User: The target is ATP synthase subunit delta from Clostridia.

Target sequence: MTETARTYAIVLYELGIPEEMVREAVKLLKENPELPEVLNSPVVPLKSKHAVIEKVFREPEFSALMVRFLKKACDAGCIGQTEEIAKARDAYARMAAGVMDAELHYVTMPGAAQITGMKQFLCRKYNKKDVNIRLVNQPDLVGGFVLKAGDTEYDYSLKGQLVRLGRAVVR

Starting binder sequence: MKEFLSKMRSLLRSDPNVSSDSAVRLIIQLEIYFPEDEDEFILDEDFNFDVYIALTPSGQREFVSILKKFLEENQ

A model of the two together, with the target as the first chain:
């Protein structure tokens, strides 16, 4: 497995594409050997490869993210390693061992959904199975929330700002 | 789209806090969420935050500016 394929395995995990969908994509490629033959061919134009991917991997069985991932893997020349990528993605997920500790400094107590989102973010970022968040009330804190993990601080007030910006622009 | 991606690639490749490996991974994801050859893009809250936290404070301000301009121009 190439270094590029290893990078794509991590990306596949970080995109949050369901394991079942990944498994179905691998199955489809294995059951149709003419498909990887076309997608790996240097004489087939990339646009034609993308069209083939779009025809084979259709909604609702395959998400837009899954299709775009496959196109990117094709562009990078590692779509022939898709089964290896899927196995490496699974191994990467299993390496998420142990529980990470973090501190959340707050002015106003965060909701359960916010805490869950912070845990999920840290689990994904640090490849951890779970995160224990210790809540620390800090009334003089500017900006609402500061999530401290190891030596790094994350200002969560700006994440909320990014979300509002995205939603406010859509009409 | 092309201008947005160009600015974002430059930012991720140049910011001192972003390692070469992180830049590669983030740019792949960026191009999946904001595909150059399609009209539709996906705003993923966790990805946007991943980009944000990877950057220096100066890079964070630039990221927000780039994203804000892009979203205002694409309705």
């Amino acid at each position: 497995m190439t270094e590029t394929a290893r990078t794509y395995a991590i990306v596949l995990y970080e995109l949050g594409i369901p394991e079942e969908m990944v498994r179905e994509a691998v199955k489809l490629l294995k059951e149709n050997p003419e498909l990887p033959e076309v997608l790996n061919s240097p004489v087939v134009p990339l646009k034609s490869k993308h069209a083939v991917i779009e025809k084979v991997f259709r909604e609702p069985e395959f998400s837009a993210l899954m299709v775009r991932f496959l196109k990117k893997a094709c562009d990078a020349g590692c779509i022939g390693q898709t089964e290896e990528i899927a196995k490496a993605r699974d191994a990467y997920a299993r390496m998420a061992a142990g529980v990470m500790d973090a501190e959340l400094h707050y002015v106003t107590m965060p909701g359960a959904a916010q805490i869950t989102g912070m845990k999920q973010f840290l689990c994904r970022k640090y490849n951890k199975k779970d995160v224990n968040i210790r809540l620390v009330n800090q009334p003089d804190l500017v900006g609402g929330f500061v999530l401290k993990a190891g030596d790094t601080e994350y200002d969560y007030s700006l994440k909320g700002q990014l979300v509002r910006l995205g939603r406010a622009v859509v009409r | 789209m092309k201008e947005f991606l160009s600015k974002m690639r430059s930012l991720l490749r140049s910011d001192p806090n972003v390692s070469s490996d992180s830049a590669v991974r983030l740019i792949i994801q960026l191009e999946i969420y904001f595909p150059e050859d399609e009209d539709e893009f996906i705003l993923d809250e966790d990805f946007n935050f991943d980009v944000y936290i990877a950057l220096t404070p100066s890079g964070q301000r630039e990221f927000v500016s780039i994203l804000k301009k892009f979203l205002e121009e694409n309705q």

Model: All structures and binding outcomes discussed here are computed rather than measured.

User: What does I32M/F47Y do to the binder?

Model: It is predicted to weaken binding greatly. Ile32, in the binder's helix 2, nestles against the target's Leu15, Arg68, Phe69 and Lys72, while Phe47 in helix 3 has no steady contact. The candidate cannot be placed reliably on the target. Flexible methionine may fill that site less well than branched isoleucine, though the paired mutations leave the cause uncertain.

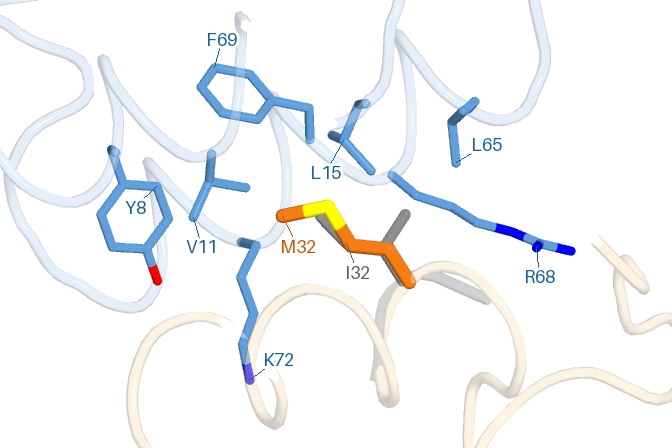
I32M near the target's Leu15, Arg68, Phe69 and Lys72, with the old side chain gray, the new one orange and target residues blue. Dashes in these pictures mark polar contacts in a single prediction; the description keeps to bonds found in a majority of the models.

User: What about E72M/Q75Y, at the binder's C-terminal end?

Model: Predicted binding is essentially unchanged, so the starting design remains the incumbent. Both original residues only graze the target's Val169, and neither replacement makes a lasting contact. Salt bridges from the binder's Asp46 and Asp50 to the target's Lys159 and Arg124 also disappear, suggesting that they contribute little.

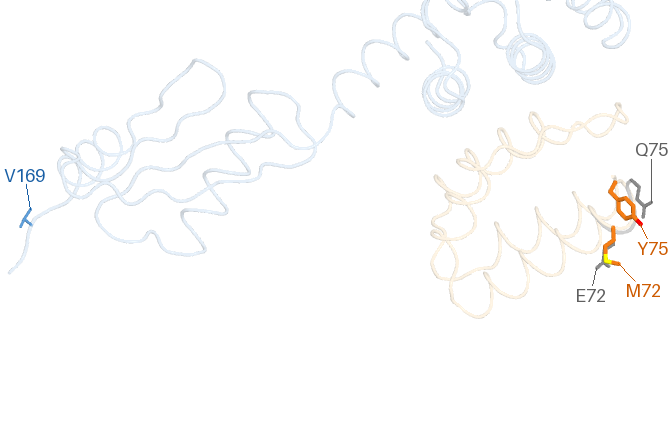
E72M and Q75Y with the target's Val169.

User: And I28A/Q29G, in helix 2?

Model: The modelled interaction gets much weaker. The binder's Ile28 rests against the target's Tyr8 and Val11, and Gln29 hydrogen-bonds to the target's Glu14 while touching Leu15. With both side chains cut back, no dependable binding arrangement emerges. Lost packing is a likely cause, and glycine may also loosen the helix.

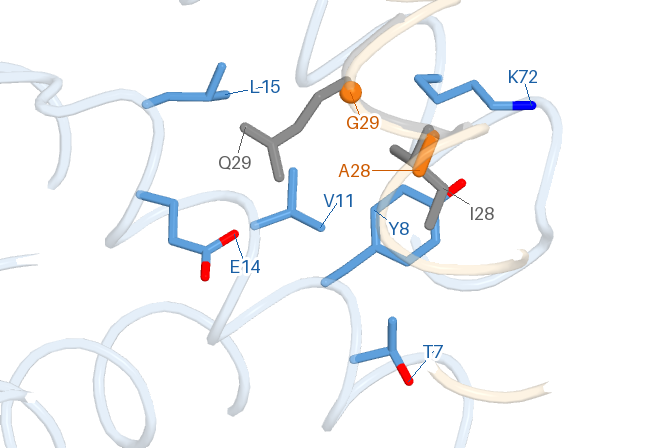
I28A and Q29G near the target's Tyr8, Val11, Glu14 and Leu15.

User: How does I28A/F49Y fare?

Model: It is disfavored by the calculation. The binder's Ala28 still reaches the target's Tyr8 but loses Val11. In helix 3, Phe49 lies against the target's Phe121, Tyr154, Tyr156 and Lys159, whereas Tyr49 holds no steady contact. The binder's Gln29 also loses its hydrogen bond, and Asp50 approaches the target's like-charged Glu14. Either mutation could be responsible.

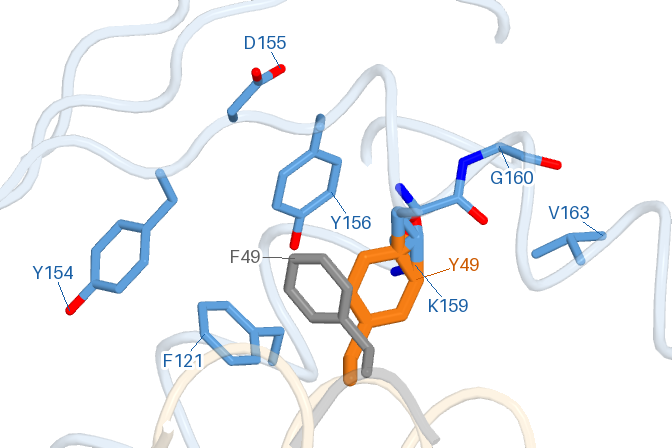
F49Y with the target's Phe121, Tyr154, Tyr156 and Lys159.

User: What happens with D46R/L67F?

Model: The modelled interaction stays about as strong, and the incumbent stands. In helix 3, the binder trades Asp46's salt bridge with the target's Lys159 for a hydrogen bond from Arg46 to the backbone of the target's Glu14. That arginine also sits against the target's Arg124, pairing like charges. In helix 4, Phe67 engages the target's Leu162, which Leu67 only skims. The gains and losses may cancel, or these contacts may matter little.

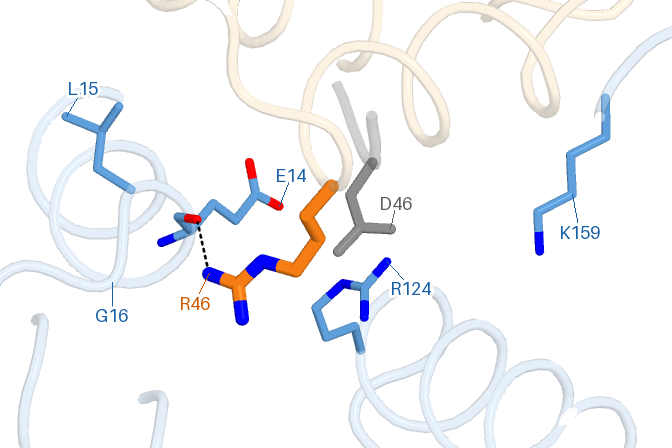
D46R with the target's Glu14, Arg124 and Lys159.

User: What is the effect of Q29K/I53Y?

Model: It is predicted to stabilize the complex, and this candidate becomes the incumbent. The binder's Lys29 keeps the contact with the target's Leu15 and turns the hydrogen bond with Glu14 into a salt bridge. Lysine suits this spot, offering a hydrocarbon stem and a positive tip. In helix 3, Ile53 touches the target's Phe121, Lys125 and Tyr154, while Tyr53 lies along Thr152, Glu153, Tyr154 and Leu158 and hydrogen-bonds to the Asp155 backbone. Either mutation could supply the gain.

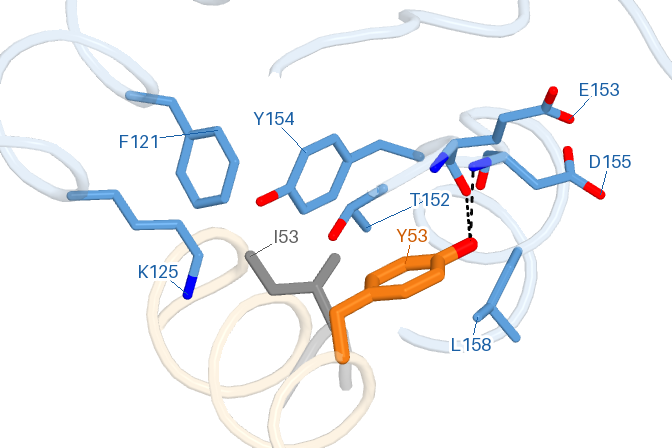
I53Y with the target's Phe121, Lys125, Thr152 to Asp155, and Leu158.

User: How about I32D/I42D?

Model: Predicted binding is sharply reduced, and the binder's position on the target becomes uncertain. Asp32 would put a charge where isoleucine meets the target's nonpolar Leu15 and Phe69, probably at a high cost in shedding water. The binder's loop residue Ile42 only brushes the target's Leu65 and Arg68, so position 32 is the likelier cause.

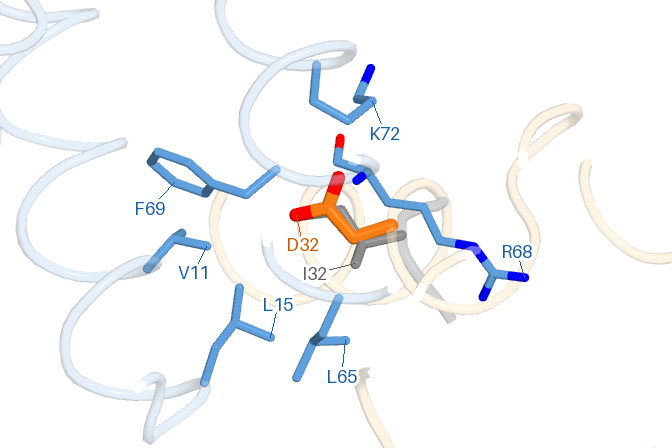
I32D, with the variant laid onto the earlier design's pose, near the target's Leu15, Arg68, Phe69 and Lys72.

User: What does D44N/F49N do?

Model: The calculation shows no real preference, so the incumbent stays. Binder loop position 44 has no steady contact with either side chain. Asn49 gives up phenylalanine's contacts with the target's Phe121 and Tyr154 to Tyr156, merely grazing Gly117 as the binder shifts. An aromatic ring at 49 therefore appears dispensable, which points toward I28A as the trouble in I28A/F49Y.

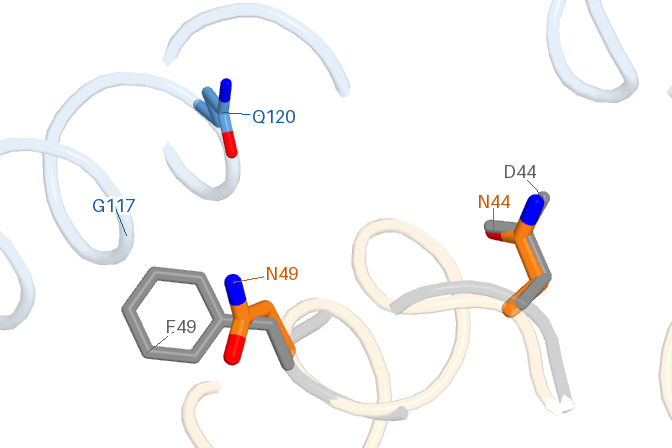
D44N and F49N, with the old binder laid onto the new pose, near the target's Gly117 and Gln120.

User: And R25F/E45M?

Model: This pair is predicted to destabilize the complex substantially. In helix 2, the binder's Phe25 keeps arginine's contacts with the target's Ile10 and Val11 and adds Thr7. In helix 3, Met45 meets the target's Lys159 and Leu162 where Glu45 meets Val163. However, the binder's Lys29 slips off the target's Leu15, and Asp50 nears Glu14. Removing a positive charge near that glutamate may hurt, but the contacts do not clearly explain so large a drop.

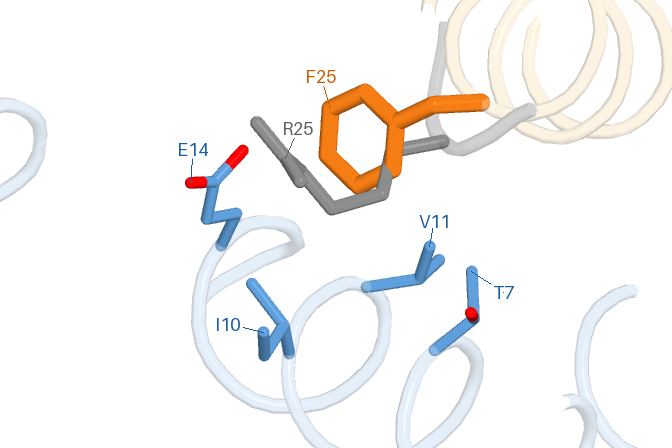
R25F with the target's Thr7, Ile10, Val11 and Glu14.

User: What about I32F/Y53I?

Model: The calculation strongly disfavors it and finds no trustworthy placement for the binder. Phenylalanine may be too bulky for the site between the target's Leu15 and Phe69. Y53I removes the tyrosine that lies along the target's Thr152 to Asp155, but the starting design docks with Ile53, so suspicion falls mainly on I32F.

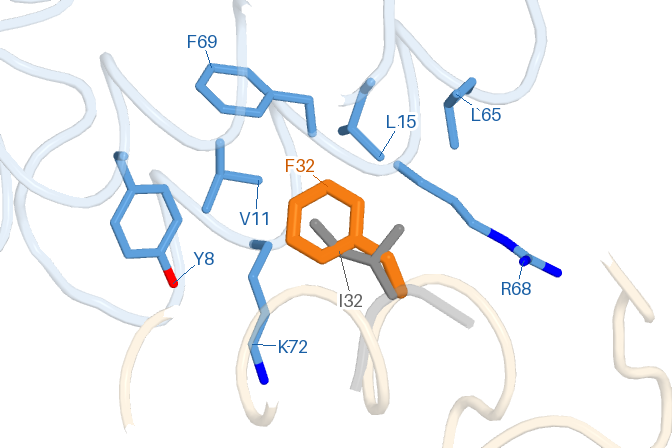
I32F near the target's Leu15, Arg68, Phe69 and Lys72.

User: How does E38Y/Y52L compare with the incumbent?

Model: The modelled interaction gets weaker. The binder's loop residue Glu38 forms salt bridges with the target's Arg68 and Lys71, and Tyr52 in helix 3 leans on the target's Leu158. Neither replacement keeps a steady contact. Losing the charge pairs plausibly outweighs the relief of removing Glu38 from beside the target's Glu54, though Y52L may also contribute.

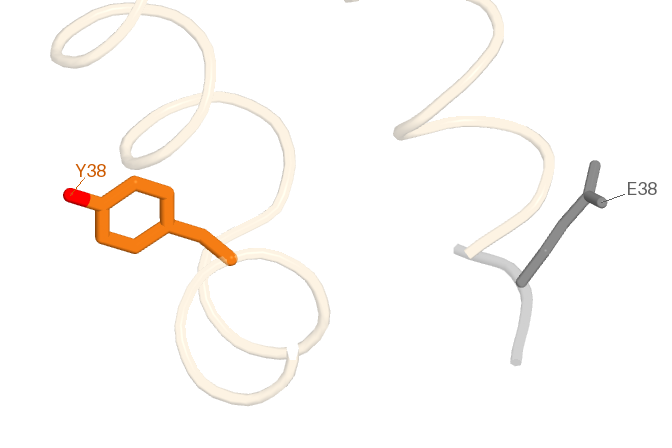
E38Y, with the old binder laid onto the new pose and no target residue close enough to be drawn.

User: What happens with Y53K/L71V?

Model: Predicted binding is improved, making this the new incumbent. The binder's Lys53 abandons tyrosine's contacts around the target's Tyr154, and Val71 in helix 4 lets go of the target's Leu165 and Val169. The binder's Glu38 is no longer close to the target's Glu54, which may ease repulsion, but the contacts otherwise leave the gain unexplained. Tyr53 appears unnecessary, hinting that Lys29 is the useful part of Q29K/I53Y.

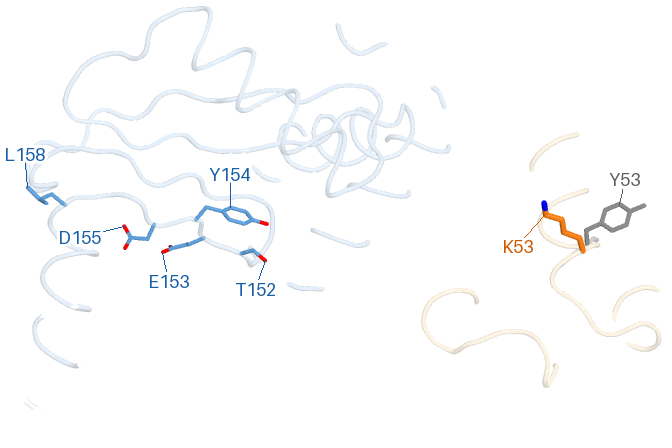
Y53K with the target's Thr152 to Asp155 and Leu158.

User: What is the outcome of R25Y/E38Q?

Model: It is predicted to weaken binding markedly. The binder's Tyr25 retains the contacts with the target's Ile10 and Val11 and adds a hydrogen bond to Glu14. Gln38 offers only a hydrogen bond to the target's Arg68 in place of salt bridges to Arg68 and Lys71, and the binder shifts. Both mutations remove a charge that complements the nearby target surface, which may explain the loss.

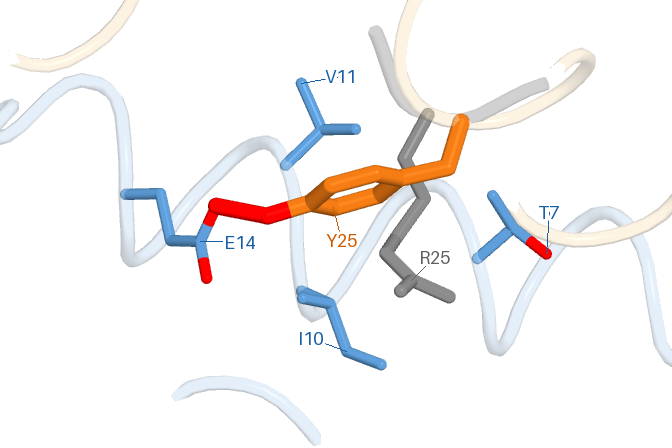
R25Y with the target's Thr7, Ile10, Val11 and Glu14.

User: And D46N/E62I?

Model: The modelled interaction gets stronger, and this candidate takes over as the incumbent. Neither binder position 46 in helix 3 nor 62 in helix 4 steadily touches the target, before or after, so direct contacts offer no explanation. The binder does shift, and removing negative charge might affect how it settles.

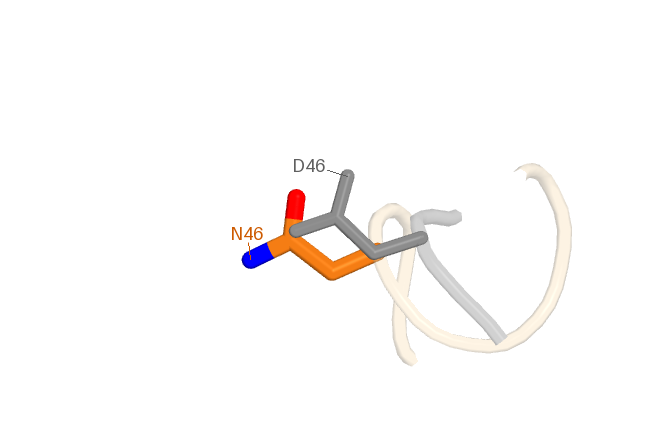
D46N, with no target residue close enough to be drawn.

User: What does R25A/I32M do?

Model: Predicted binding is greatly reduced, with no reliable docked arrangement. The binder's Ala25 lacks the long side chain that covers the target's Ile10 and Val11, and Met32 again replaces the isoleucine beside the target's Leu15 and Phe69. Both candidates carrying I32M lose their placement, which strengthens the case against it without isolating it.

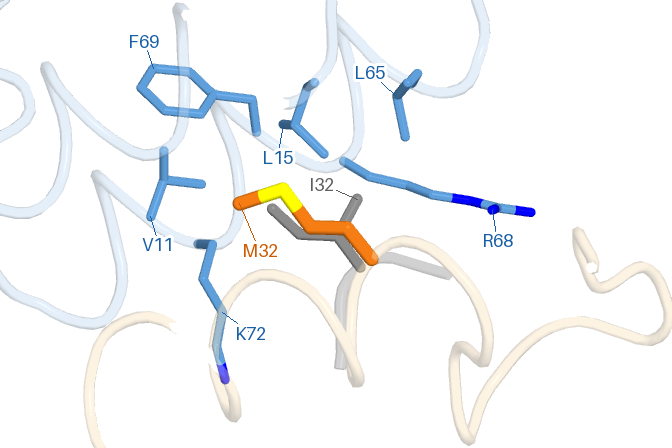
I32M near the target's Leu15, Arg68, Phe69 and Lys72.

User: How about I28V/Y33V?

Model: It is predicted to destabilize the complex considerably. The binder's Val28 still touches the target's Tyr8 and Val11. Val33, also in helix 2, loses tyrosine's packing against the target's Leu15 and Leu65, making a backbone hydrogen bond to Arg68 instead. The binder's Arg25 gains a salt bridge to the target's Glu14 but leaves Val11. The missing ring seems the larger loss, although both valines could contribute.

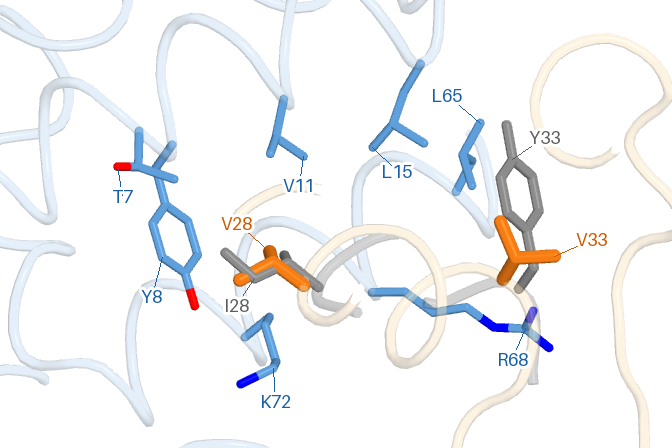
I28V and Y33V with the target's Tyr8, Val11, Leu15, Leu65 and Arg68.

User: Which design comes out best overall?

Model: The incumbent from D46N/E62I does, carrying Q29K/D46N/I53K/E62I/L71V relative to the start. Its predicted binding is much stronger than the starting design's, and its interface is modelled with confidence.

Final binder sequence: MKEFLSKMRSLLRSDPNVSSDSAVRLIIKLEIYFPEDEDEFILDENFNFDVYKALTPSGQRIFVSILKKFVEENQ

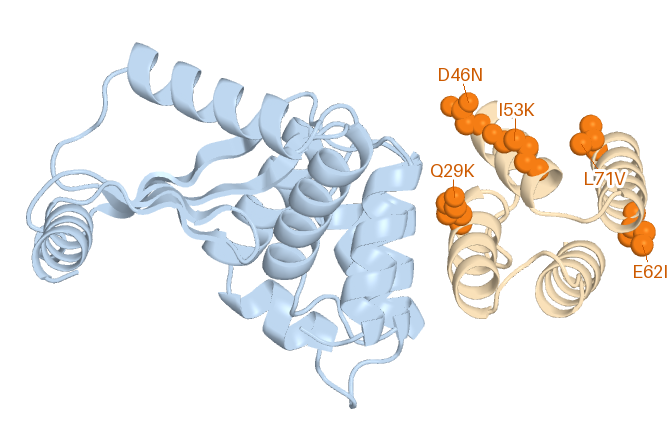
The whole final complex, with the target pale blue, the binder pale orange and side chains that differ from the start shown as orange spheres.

User: So what does this target want from a binder?

Model: The predictions favor an interface carried by the binder's helix 2 and the following loop, though paired mutations make each position's role an inference. At its nonpolar core, they favor isoleucine at 32 against the target's Leu15 and Phe69, isoleucine at 28 against Tyr8 and Val11, and tyrosine at 33 over Leu15 and Leu65. The binder's Pro35 and Ile42 add packing against the target's Arg68 and Leu65, respectively.

Around that core, they favor long, suitably charged side chains. The binder's Arg25 covers the target's Ile10 and Val11, and Lys29 pairs with Glu14. On the acidic side, the binder's Glu31 pairs with the target's Lys72, and Glu38 with Arg68 and Lys71.

The changes to avoid, by these predictions, are methionine, phenylalanine or aspartate at 32, smaller residues at 28 or 33, and loss of charge at 25 or 38. Helices 3 and 4 make no steady target contact in the final model, and the predictions give little reason to build up their packing at the expense of helix 2.